The target is a phosphotransferase from Actinomycetes.

Target sequence: MLRRLRDDGVIGVPDFHGFDGQGREVLDFLPGEVGNYPLSSAIRSERALVSAARLVRRFHDATAPFAPAMLEGWQFGALEPVEVVCHGDLAPYNCVFDGSRAVGIIDFDTCRPGPRAWDLAYALYRFAPIAGPDNPDRFGDPSTQVVRAHRFLDAYGATPAQRAATIGMLEPRVRALIDHIEESAARGSETARRHAADGHLDIYRADIDHIRRMMPALGAPHEVTESAAPAAS

Starting nanobody, numbered sequentially rather than by an antibody scheme: QLQLVESGGGLVQAGGSLRLSCTASGRTEDMGWFRQGPGKEREFVALIRLRHFREYYADSVKGRFTISRDNAKNTLYLQMNSLKSEDTAVYYCAANEKRNYNKYDLDYWGKGTRVTVSS

Here is the predicted structure of the unmutated complex.
């Protein structure tokens, strides 16, 4: 995938050069800082949010022509409908920032073919963020989270249909995190069992309750501040 | 100044099992195991990330080795089963305190623990 994105001239995706003698992926360096928590004021800014959304759109559009033809070799199975390659983990800690400007997306190990809404829902969960008071990654009050969620979708160029699908995907997308951890624990993963026992699933469950409470505000009409992108395949 | 201390290395017969441990002096984001066999370059074995439960394995160890971590104790484990003579190596723990742009680019390394698999 990364070689094809490079060959197609996609900006903000590192070039892959194989593995080194330590079995590590060899990637071109992206100048800037990864968005590690706690997030700086620069990474919490509207400029960071908008630039990240634009990078996500470029990645999705670049993968749309080949995603339906490349259904094999992914760590996770494809999700219907297959529109793009989903990154699977769109969050500040998988972006590189030059000050407040997102300049790259990293960590493509959990990609899967699927709908734009799958990827965008997780991005809203992490970038707005749509997170309840018990989530240590939360910033902003609920009204700020709604504004930032719509600002992200506007900068992405989401159509009204894409916006509605993304908002409707929020709860199922966070539930998929819970299901993955529970399935891993059931298969005997020590880390997944310890992770579940540490109350981390309770954070995700509380965030699902938070999403449910925010649904009326998220679904309310808002003025679009960016042009909607044409419908893409 | 993160410090990593490995333990659990030793001599084991082929087909046997060992469990390696690595204790970090502070909180970590990424932790992993690498190894260097006699006359070979150091190679990746397994890695685990804190933020989202994600385990990564070299193809040579998939299904035989299991990585796990105890975040409360800052401790990483490697359960090695069905050991082969080619698993003979010095095993190194490595970690970061914060996520890097390349998850395999680890800033802190232990001194290693020796595993010898006899025929």
């Amino acid at each position: 995938m990364l070689r094809r994105l490079r060959d197609d001239g996609v900006i903000g995706v590192p070039d892959f050069h194989g593995f080194d003698g330590q079995g590590r992926e060899v990637l071109d360096f992206l100048p800037g800082e990864v968005g590690n928590y706690p997030l700086s004021s620069a990474i919490r800014s509207e400029r960071a949010l908008v630039s990240a959304a634009r990078l996500v759109r470029r990645f999705h559009d670049a993968t749309a022509p080949f995603a339906p033809a490349m259904l094999e070799g992914w760590q996770f199975g494809a999700l219907e409908p297959v529109e793009v390659v989903c990154h699977g983990d769109l969050a500040p800690y998988n972006c590189v920032f030059d000050g407040s400007r997102a300049v790259g997306i990293i960590d493509f190990d959990t990609c899967r073919p699927g709908p734009r809404a799958w990827d965008l829902a997780y991005a809203l969960y992490r970038f707005a963020p749509i997170a309840g008071p018990d989530n240590p990654d939360r910033f902003g009050d609920p009204s700020t989270q709604v504004v930032r969620a719509h600002r992200f979708l506007d900068a992405y160029g989401a159509t009204p249909a894409q916006r509605a699908a993304t908002i409707g995907m929020l709860e199922p997308r966070v539930r998929a995190l819970i299901d993955h951890i529970e399935e891993s624990a059931a298969r005997g993963s020590e880390t997944a069992r310890r992770h579940a026992a540490d109350g981390h699933l309770d954070i995700y469950r509380a965030d699902i309750d938070h999403i449910r409470r925010m649904m009326p505000a998220l679904g309310a009409p808002h003025e679009v501040t960016e042009s909607a992108a044409p419908a893409a395949s | 100044q993160l410090q990593l201390v490995e333990s659990g290395g030793g001599l084991v017969q082929a087909g046997g099992s060992l469990r390696l441990s690595c204790t970090a002096s502070g909180r970590t984001e990424d932790m992993g195991w690498f190894r260097q066999g006699p006359g070979k370059e150091r190679e990746f074995v397994a890695l685990i990330r804190l933020r989202h439960f994600r385990e990564y394995y070299a193809d040579s160890v998939k299904g035989r080795f299991t990585i796990s971590r105890d975040n409360a104790k800052n401790t990483l484990y490697l359960q090695m089963n069905s050991l082969k003579s080619e698993d003979t190596a010095v095993y190194y723990c490595a970690a970061n305190e914060k996520r890097n742009y390349n998850k395999y680019d680890l800033d802190y390394w232990g001194k290693g623990t020796r595993v010898t698999v006899s025929s």

Every structure and every verdict on binding below came from computation, and none from experiment.

The first variant carried Arg51→Lys in the binder, and the model expected essentially unaltered binding. Arg51 had rested against target Tyr37 and Tyr93 and formed a salt bridge with target Asp137, while lying close to the positive charge of target Arg126. Lysine kept the packing and the salt bridge and avoided that close approach, although binder Lys103 lost its pairing with target Glu25. Either long, positive side chain appeared to serve, and the starting sequence remained the working design.

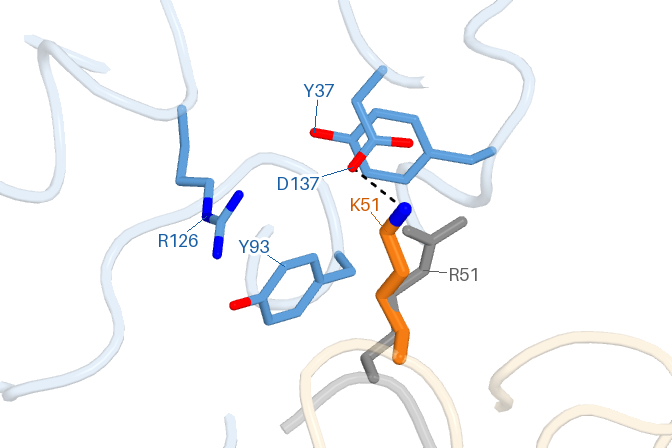
Binder Arg51→Lys, with the old side chain in gray, the new one in orange, and target Tyr37, Tyr93, Arg126 and Asp137 in blue. Here and below, any dashes link polar atoms that lie close in one sampled model; some don't hold up in repeat predictions, and the text doesn't count them.

With Arg99→Glu, the binder was predicted to hold the target far less strongly. Arg99 had lain against target Tyr93 and hydrogen-bonded to target Asn94 and, through its backbone, to target Asn36. The variant could not be placed reliably, so its contacts were unknown. Repulsion from nearby target Asp89 and Asp107 was a plausible cause, and the substitution was set aside.

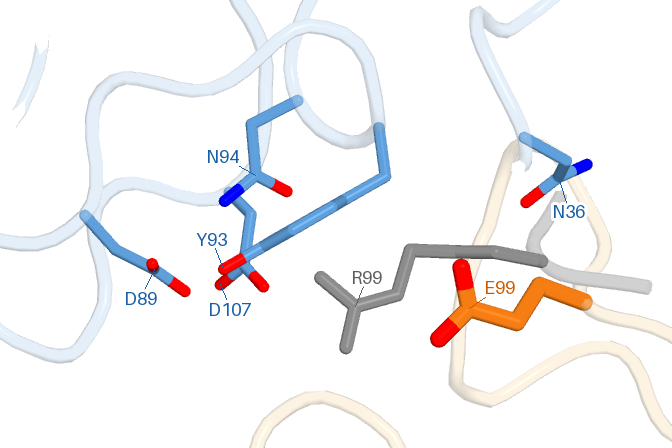
Binder Arg99→Glu, shown with target Asn36, Asp89, Tyr93, Asn94 and Asp107.

Together, Arg99→Phe and Lys103→Asn sharply reduced predicted binding. Again no dependable binding geometry emerged. Phenylalanine could not supply arginine's side-chain hydrogen bonding, and asparagine lacked the charge with which binder Lys103 had paired with target Glu25 and Asp109. The loss could not be assigned to either substitution alone, and neither was kept.

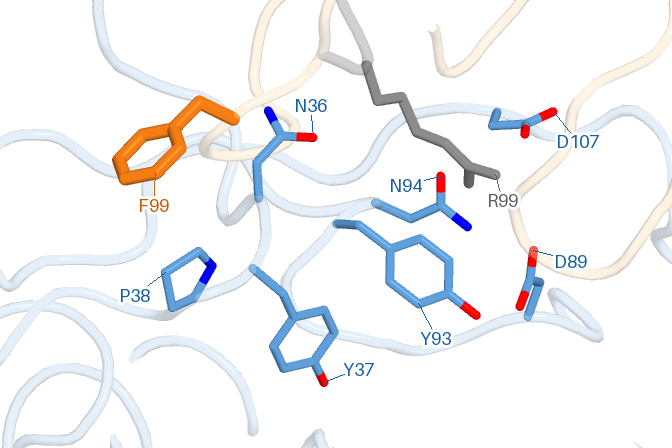
Binder Arg99→Phe, overlaid on the earlier design's pose, near target Asn36, Tyr37, Tyr93 and Asn94.

Given Arg99→Ser, the model expected about the same binding. Serine preserved the backbone hydrogen bond to target Asn36 but gave up the contacts with target Tyr93 and Asn94, while hydrogen bonds elsewhere rearranged. The arginine side chain thus seemed dispensable in this setting, suggesting that glutamate had done harm chiefly by introducing a negative charge. The working design retained Arg99.

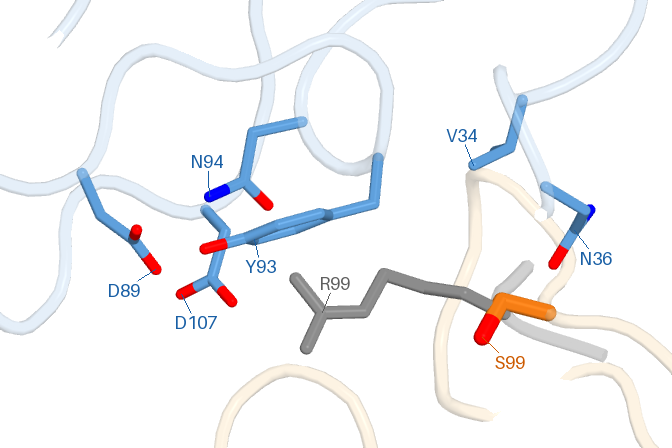
Binder Arg99→Ser beside target Val34, Asn36, Tyr93 and Asn94.

Edited by Tyr101→Ile, the binder was predicted to bind more strongly. Tyrosine had leaned on target Phe29 and Ile106, whereas isoleucine settled against target Val96. A compact, branched hydrocarbon may have fitted this nonpolar patch better than a long aromatic side chain with a polar tip. Ile101 entered the working design.

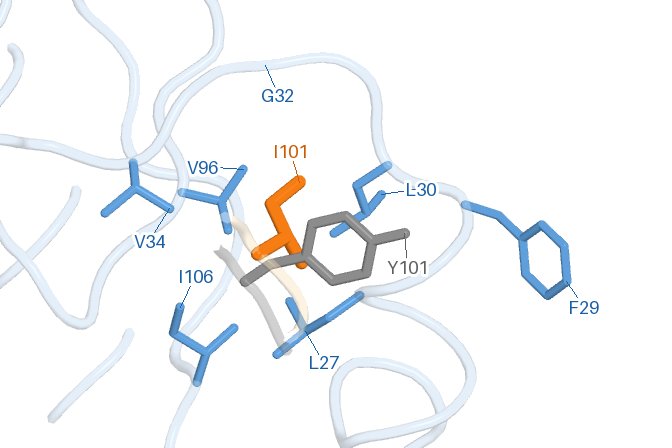
Binder Tyr101→Ile among target Phe29, Leu30, Val96 and Ile106.

In this new background, Tyr56→His did not appreciably alter predicted binding. Binder Tyr56 had both packed against target Asp109 and hydrogen-bonded to it, and histidine kept only the packing. That hydrogen bond apparently added little as long as a ring occupied the position. Tyr56 stayed.

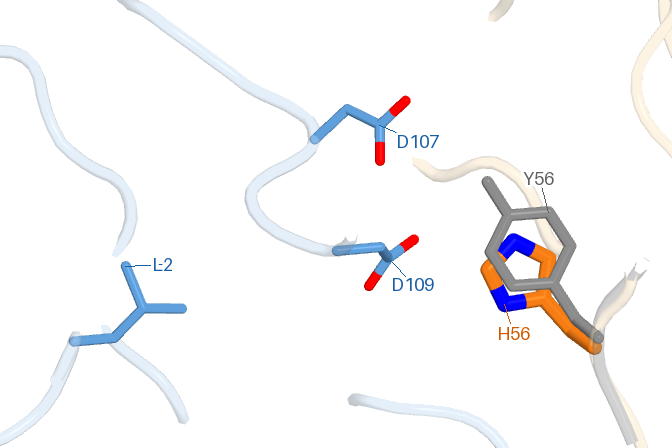
Binder Tyr56→His with target Leu2, Asp107 and Asp109.

For Ile101→Gly, the model expected diminished binding. The contact with target Val96 disappeared, leaving glycine only grazing target Val34 and Ile106, and binder Arg51 also lost its packing against target Tyr37. Glycine has no side chain to bury and makes a loop more flexible, and either effect could have contributed. The working design kept isoleucine.

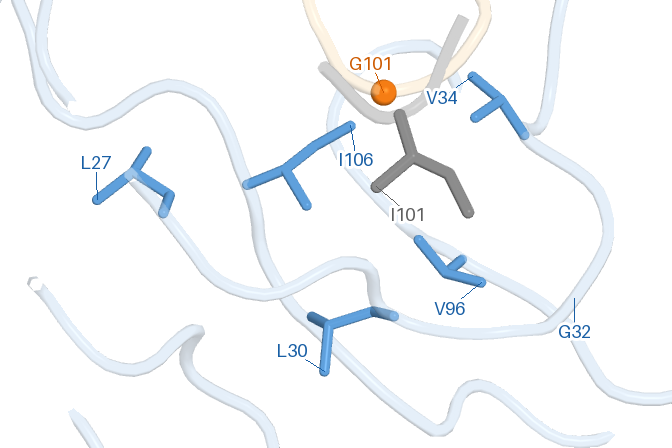
Binder Ile101→Gly facing target Val34, Val96 and Ile106.

With Arg51→Gly, the binder was predicted to bind less strongly. The packing against target Tyr37 and Tyr93 and the salt bridge to target Asp137 gave way to a marginal contact with target His195. Since lysine had preserved those interactions and been tolerated, the position seemed to need reach, positive charge or both. Arg51 was retained.

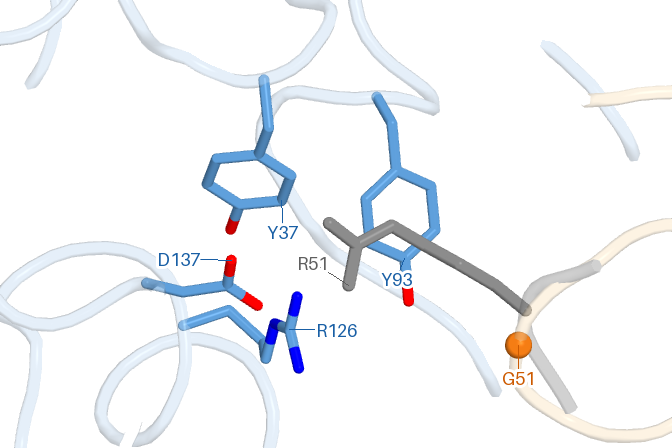
Binder Arg51→Gly with target Tyr37, Tyr93, Arg126 and Asp137.

The substitution His52→Gly boosted predicted binding. Histidine had hydrogen-bonded to target Asp89, Tyr93 and Tyr122, while glycine scarcely reached Asp89 and Tyr93. Elsewhere, binder Tyr56 gained a hydrogen bond to target Asp107, and binder Arg99 lost its salt bridge to that residue but gained packing against target Val34. These contacts did not readily explain the improvement. Burying a polar side chain means stripping away water, so the histidine may have cost more than its bonds repaid, or glycine may have eased the loop's shape. Gly52 was carried forward.

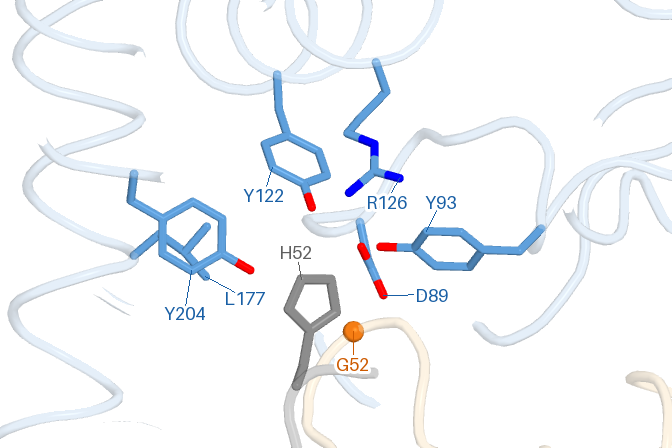
Binder His52→Gly near target Asp89, Tyr93, Tyr122 and Arg126.

Given Arg54→Ile, the model expected little change in binding. Arginine had hydrogen-bonded to target Gln75 and lain against target Phe76 and Thr110. Isoleucine held on to Thr110 alone, while binder Ile48 regained a contact with target Thr191. The arginine's additional interactions seemed either minor or easily offset, and the working design went unchanged.

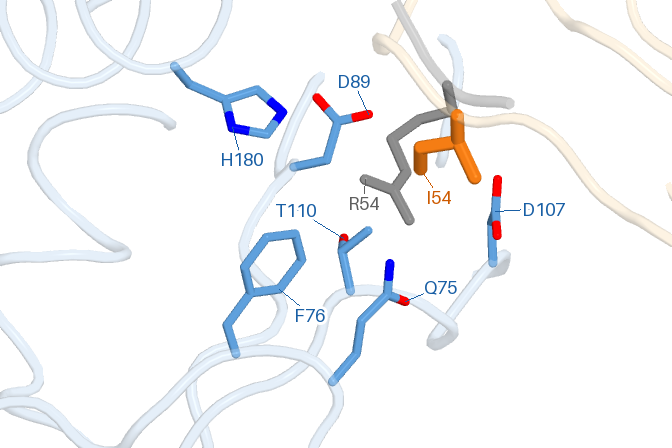
Binder Arg54→Ile beside target Gln75, Phe76 and Thr110.

Carrying both Phe53→Met and Asn100→Lys, the binder was predicted to bind more strongly. Methionine kept phenylalanine's packing against target Ile181 and His195 but released target Thr191 and Ala192. Binder position 100 merely brushed target Val34 and Ile106, before and after. Among other adjustments, binder Arg99 recovered its salt bridge to target Asp107, and binder Lys103 lost the one to target Asp109. Flexible methionine may have fitted the helical surface better, or the added positive charge may have suited an acidic neighborhood, but the effects were not separated. Both substitutions joined the working design.

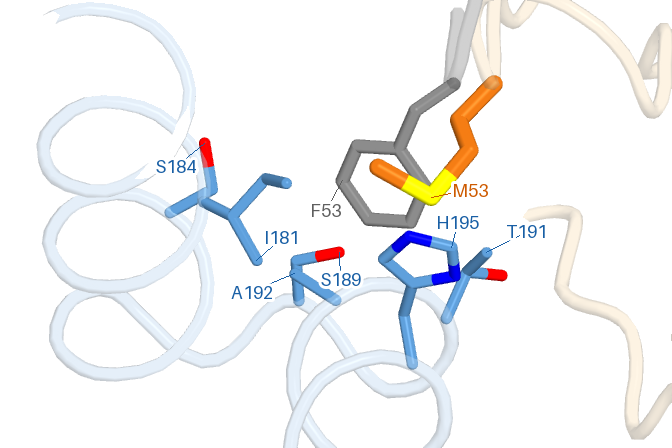
Binder Phe53→Met with target Ile181, Thr191, Ala192 and His195.

Combining Arg99→Tyr with Tyr104→Asp greatly reduced predicted binding. The binder shifted on the target. Its Tyr99 still met target Asn36 and Tyr93 but lacked arginine's bonds to target Asn94 and Asp107. Binder Asp104 stayed against target Arg24 and Glu25 and even hydrogen-bonded to the Glu25 backbone, yet it brought a negative charge close to that glutamate. Both substitutions made the binder less positive beside acidic target residues, a plausible reason for the loss, and the pair was dropped.

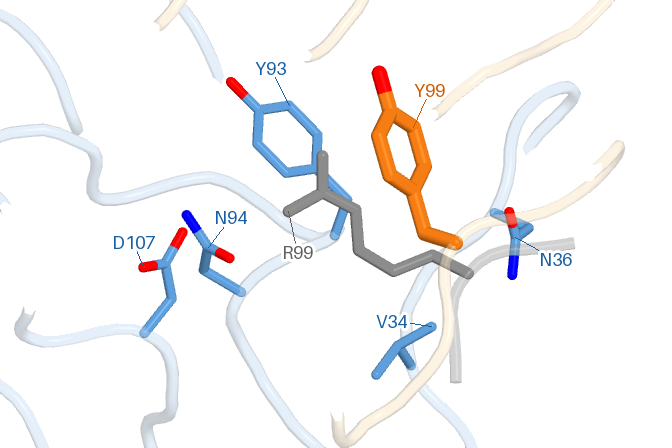
Binder Arg99→Tyr among target Asn36, Tyr93, Asn94 and Asp107.

For Lys100→Tyr with Lys103→Asn, the model expected greatly diminished binding. The binder again moved, neither new residue kept a stable contact with the target, and the salt bridge from binder Lys103 to target Glu25 vanished. Lys103→Asn had now appeared in two severely impaired variants, which cast suspicion on it, although each had contained another substitution. Both lysines remained in the working design.

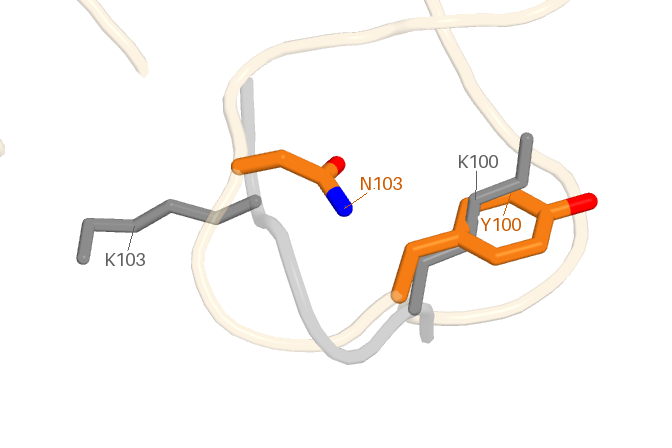
Binder Lys100→Tyr and Lys103→Asn, with the old binder overlaid on the new pose and no target residue near enough to draw.

With Ile101→Val, the binder was predicted to bind about as strongly. Isoleucine by now touched target Leu30 as well as Val96, and the shorter valine reached only Val96. Taken with the tyrosine and glycine results, this suggested that a branched nonpolar group against Val96 was the useful feature. Ile101 stayed.

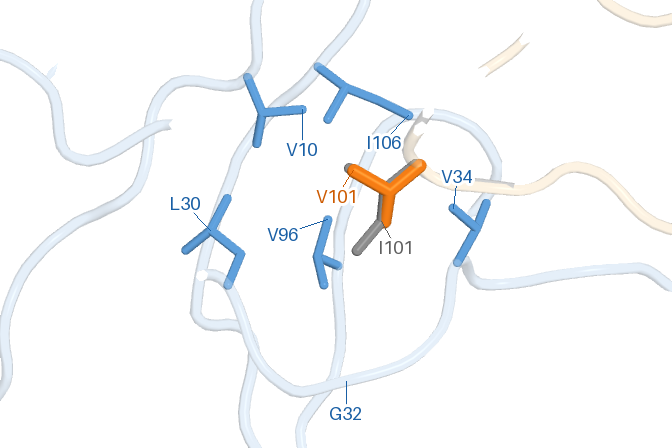
Binder Ile101→Val facing target Leu30, Val34, Val96 and Ile106.

The pair Arg99→Lys and Tyr104→Gly reduced predicted binding. Lysine reproduced arginine's contacts, including the salt bridge to target Asp107, and added a hydrogen bond to the backbone of target Tyr93. Glycine surrendered tyrosine's packing against target Arg24 and Glu25, and only skimmed target Gly23 and Arg24. New backbone hydrogen bonding between binder Lys103 and target Glu25 did not make up the difference. The contacts pointed to position 104 as the likelier cause without proving it, and neither substitution was adopted.

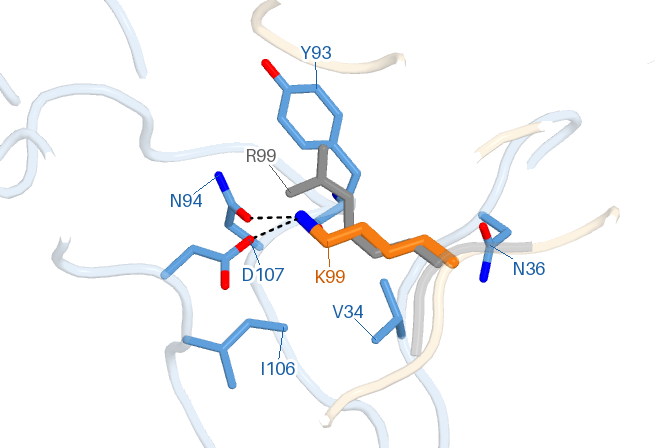
Binder Arg99→Lys with target Val34, Asn36, Tyr93, Asn94 and Asp107.

Given Arg49→Glu, the model expected much weaker binding. A salt bridge to target Asp107 was replaced by a negative charge close to both Asp107 and target Asp109. Binder Arg54 formed new salt bridges to target Asp89 and Asp107, but these did not rescue the variant. Turning attraction into repulsion was the likely explanation, and Arg49 was kept.

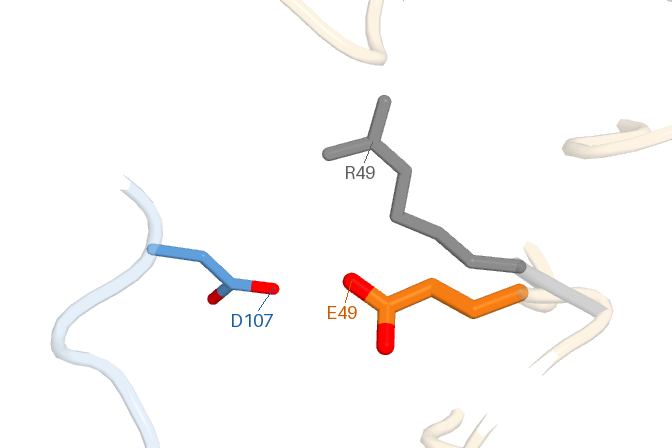
Binder Arg49→Glu opposite target Asp107.

Edited by Tyr104→Asn, the binder was predicted to bind roughly as well as before. Asparagine maintained the packing against target Arg24, though not against target Glu25. An aromatic ring therefore seemed unnecessary here, provided that a neutral side chain still reached Arg24. The working design retained Tyr104.

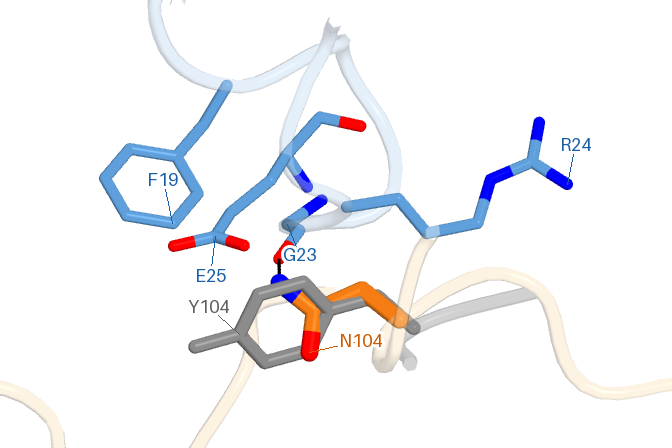
Binder Tyr104→Asn beside target Phe19, Gly23, Arg24 and Glu25.

The best design overall combined His52→Gly, Phe53→Met, Asn100→Lys and Tyr101→Ile. Its predicted binding was far better than that of the starting nanobody, and its interface was modelled with confidence.

Final sequence: QLQLVESGGGLVQAGGSLRLSCTASGRTEDMGWFRQGPGKEREFVALIRLRGMREYYADSVKGRFTISRDNAKNTLYLQMNSLKSEDTAVYYCAANEKRKINKYDLDYWGKGTRVTVSS

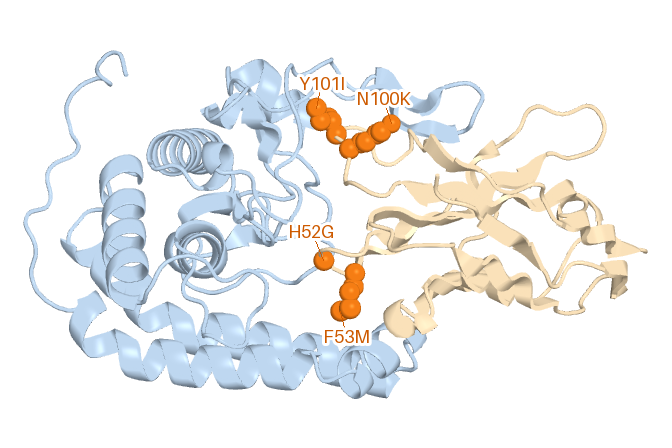
The whole final complex, with the target in pale blue, the binder in pale orange, and side chains that differ from the start as orange spheres.

Against this target, the predictions favored positive side chains facing acidic ones: binder Arg49 at target Asp107, arginine or lysine at binder position 51 beside target Asp137 and the neighboring tyrosines, and probably binder Lys103 at target Glu25. Binder Arg99 made a broad set of contacts, although serine had served about as well in the starting design. Binder Arg19 and Asp70 also formed salt bridges, with target Glu190 and Arg194 respectively, but their importance went untested.

Elsewhere, the predictions favored fit over bulk: isoleucine or valine at binder position 101 against target Val96, glycine rather than histidine at 52, and binder Met53 against target Ile181 and His195, supported only in combination with binder Lys100. Binder positions 54, 56 and 104 tolerated replacements that kept some packing. The changes to avoid were glutamate at binder positions 49 or 99 and glycine at 51 or 101. Paired substitutions gave less certain warnings against an aromatic ring at 99, loss of the charge at 103, and aspartate or glycine at 104.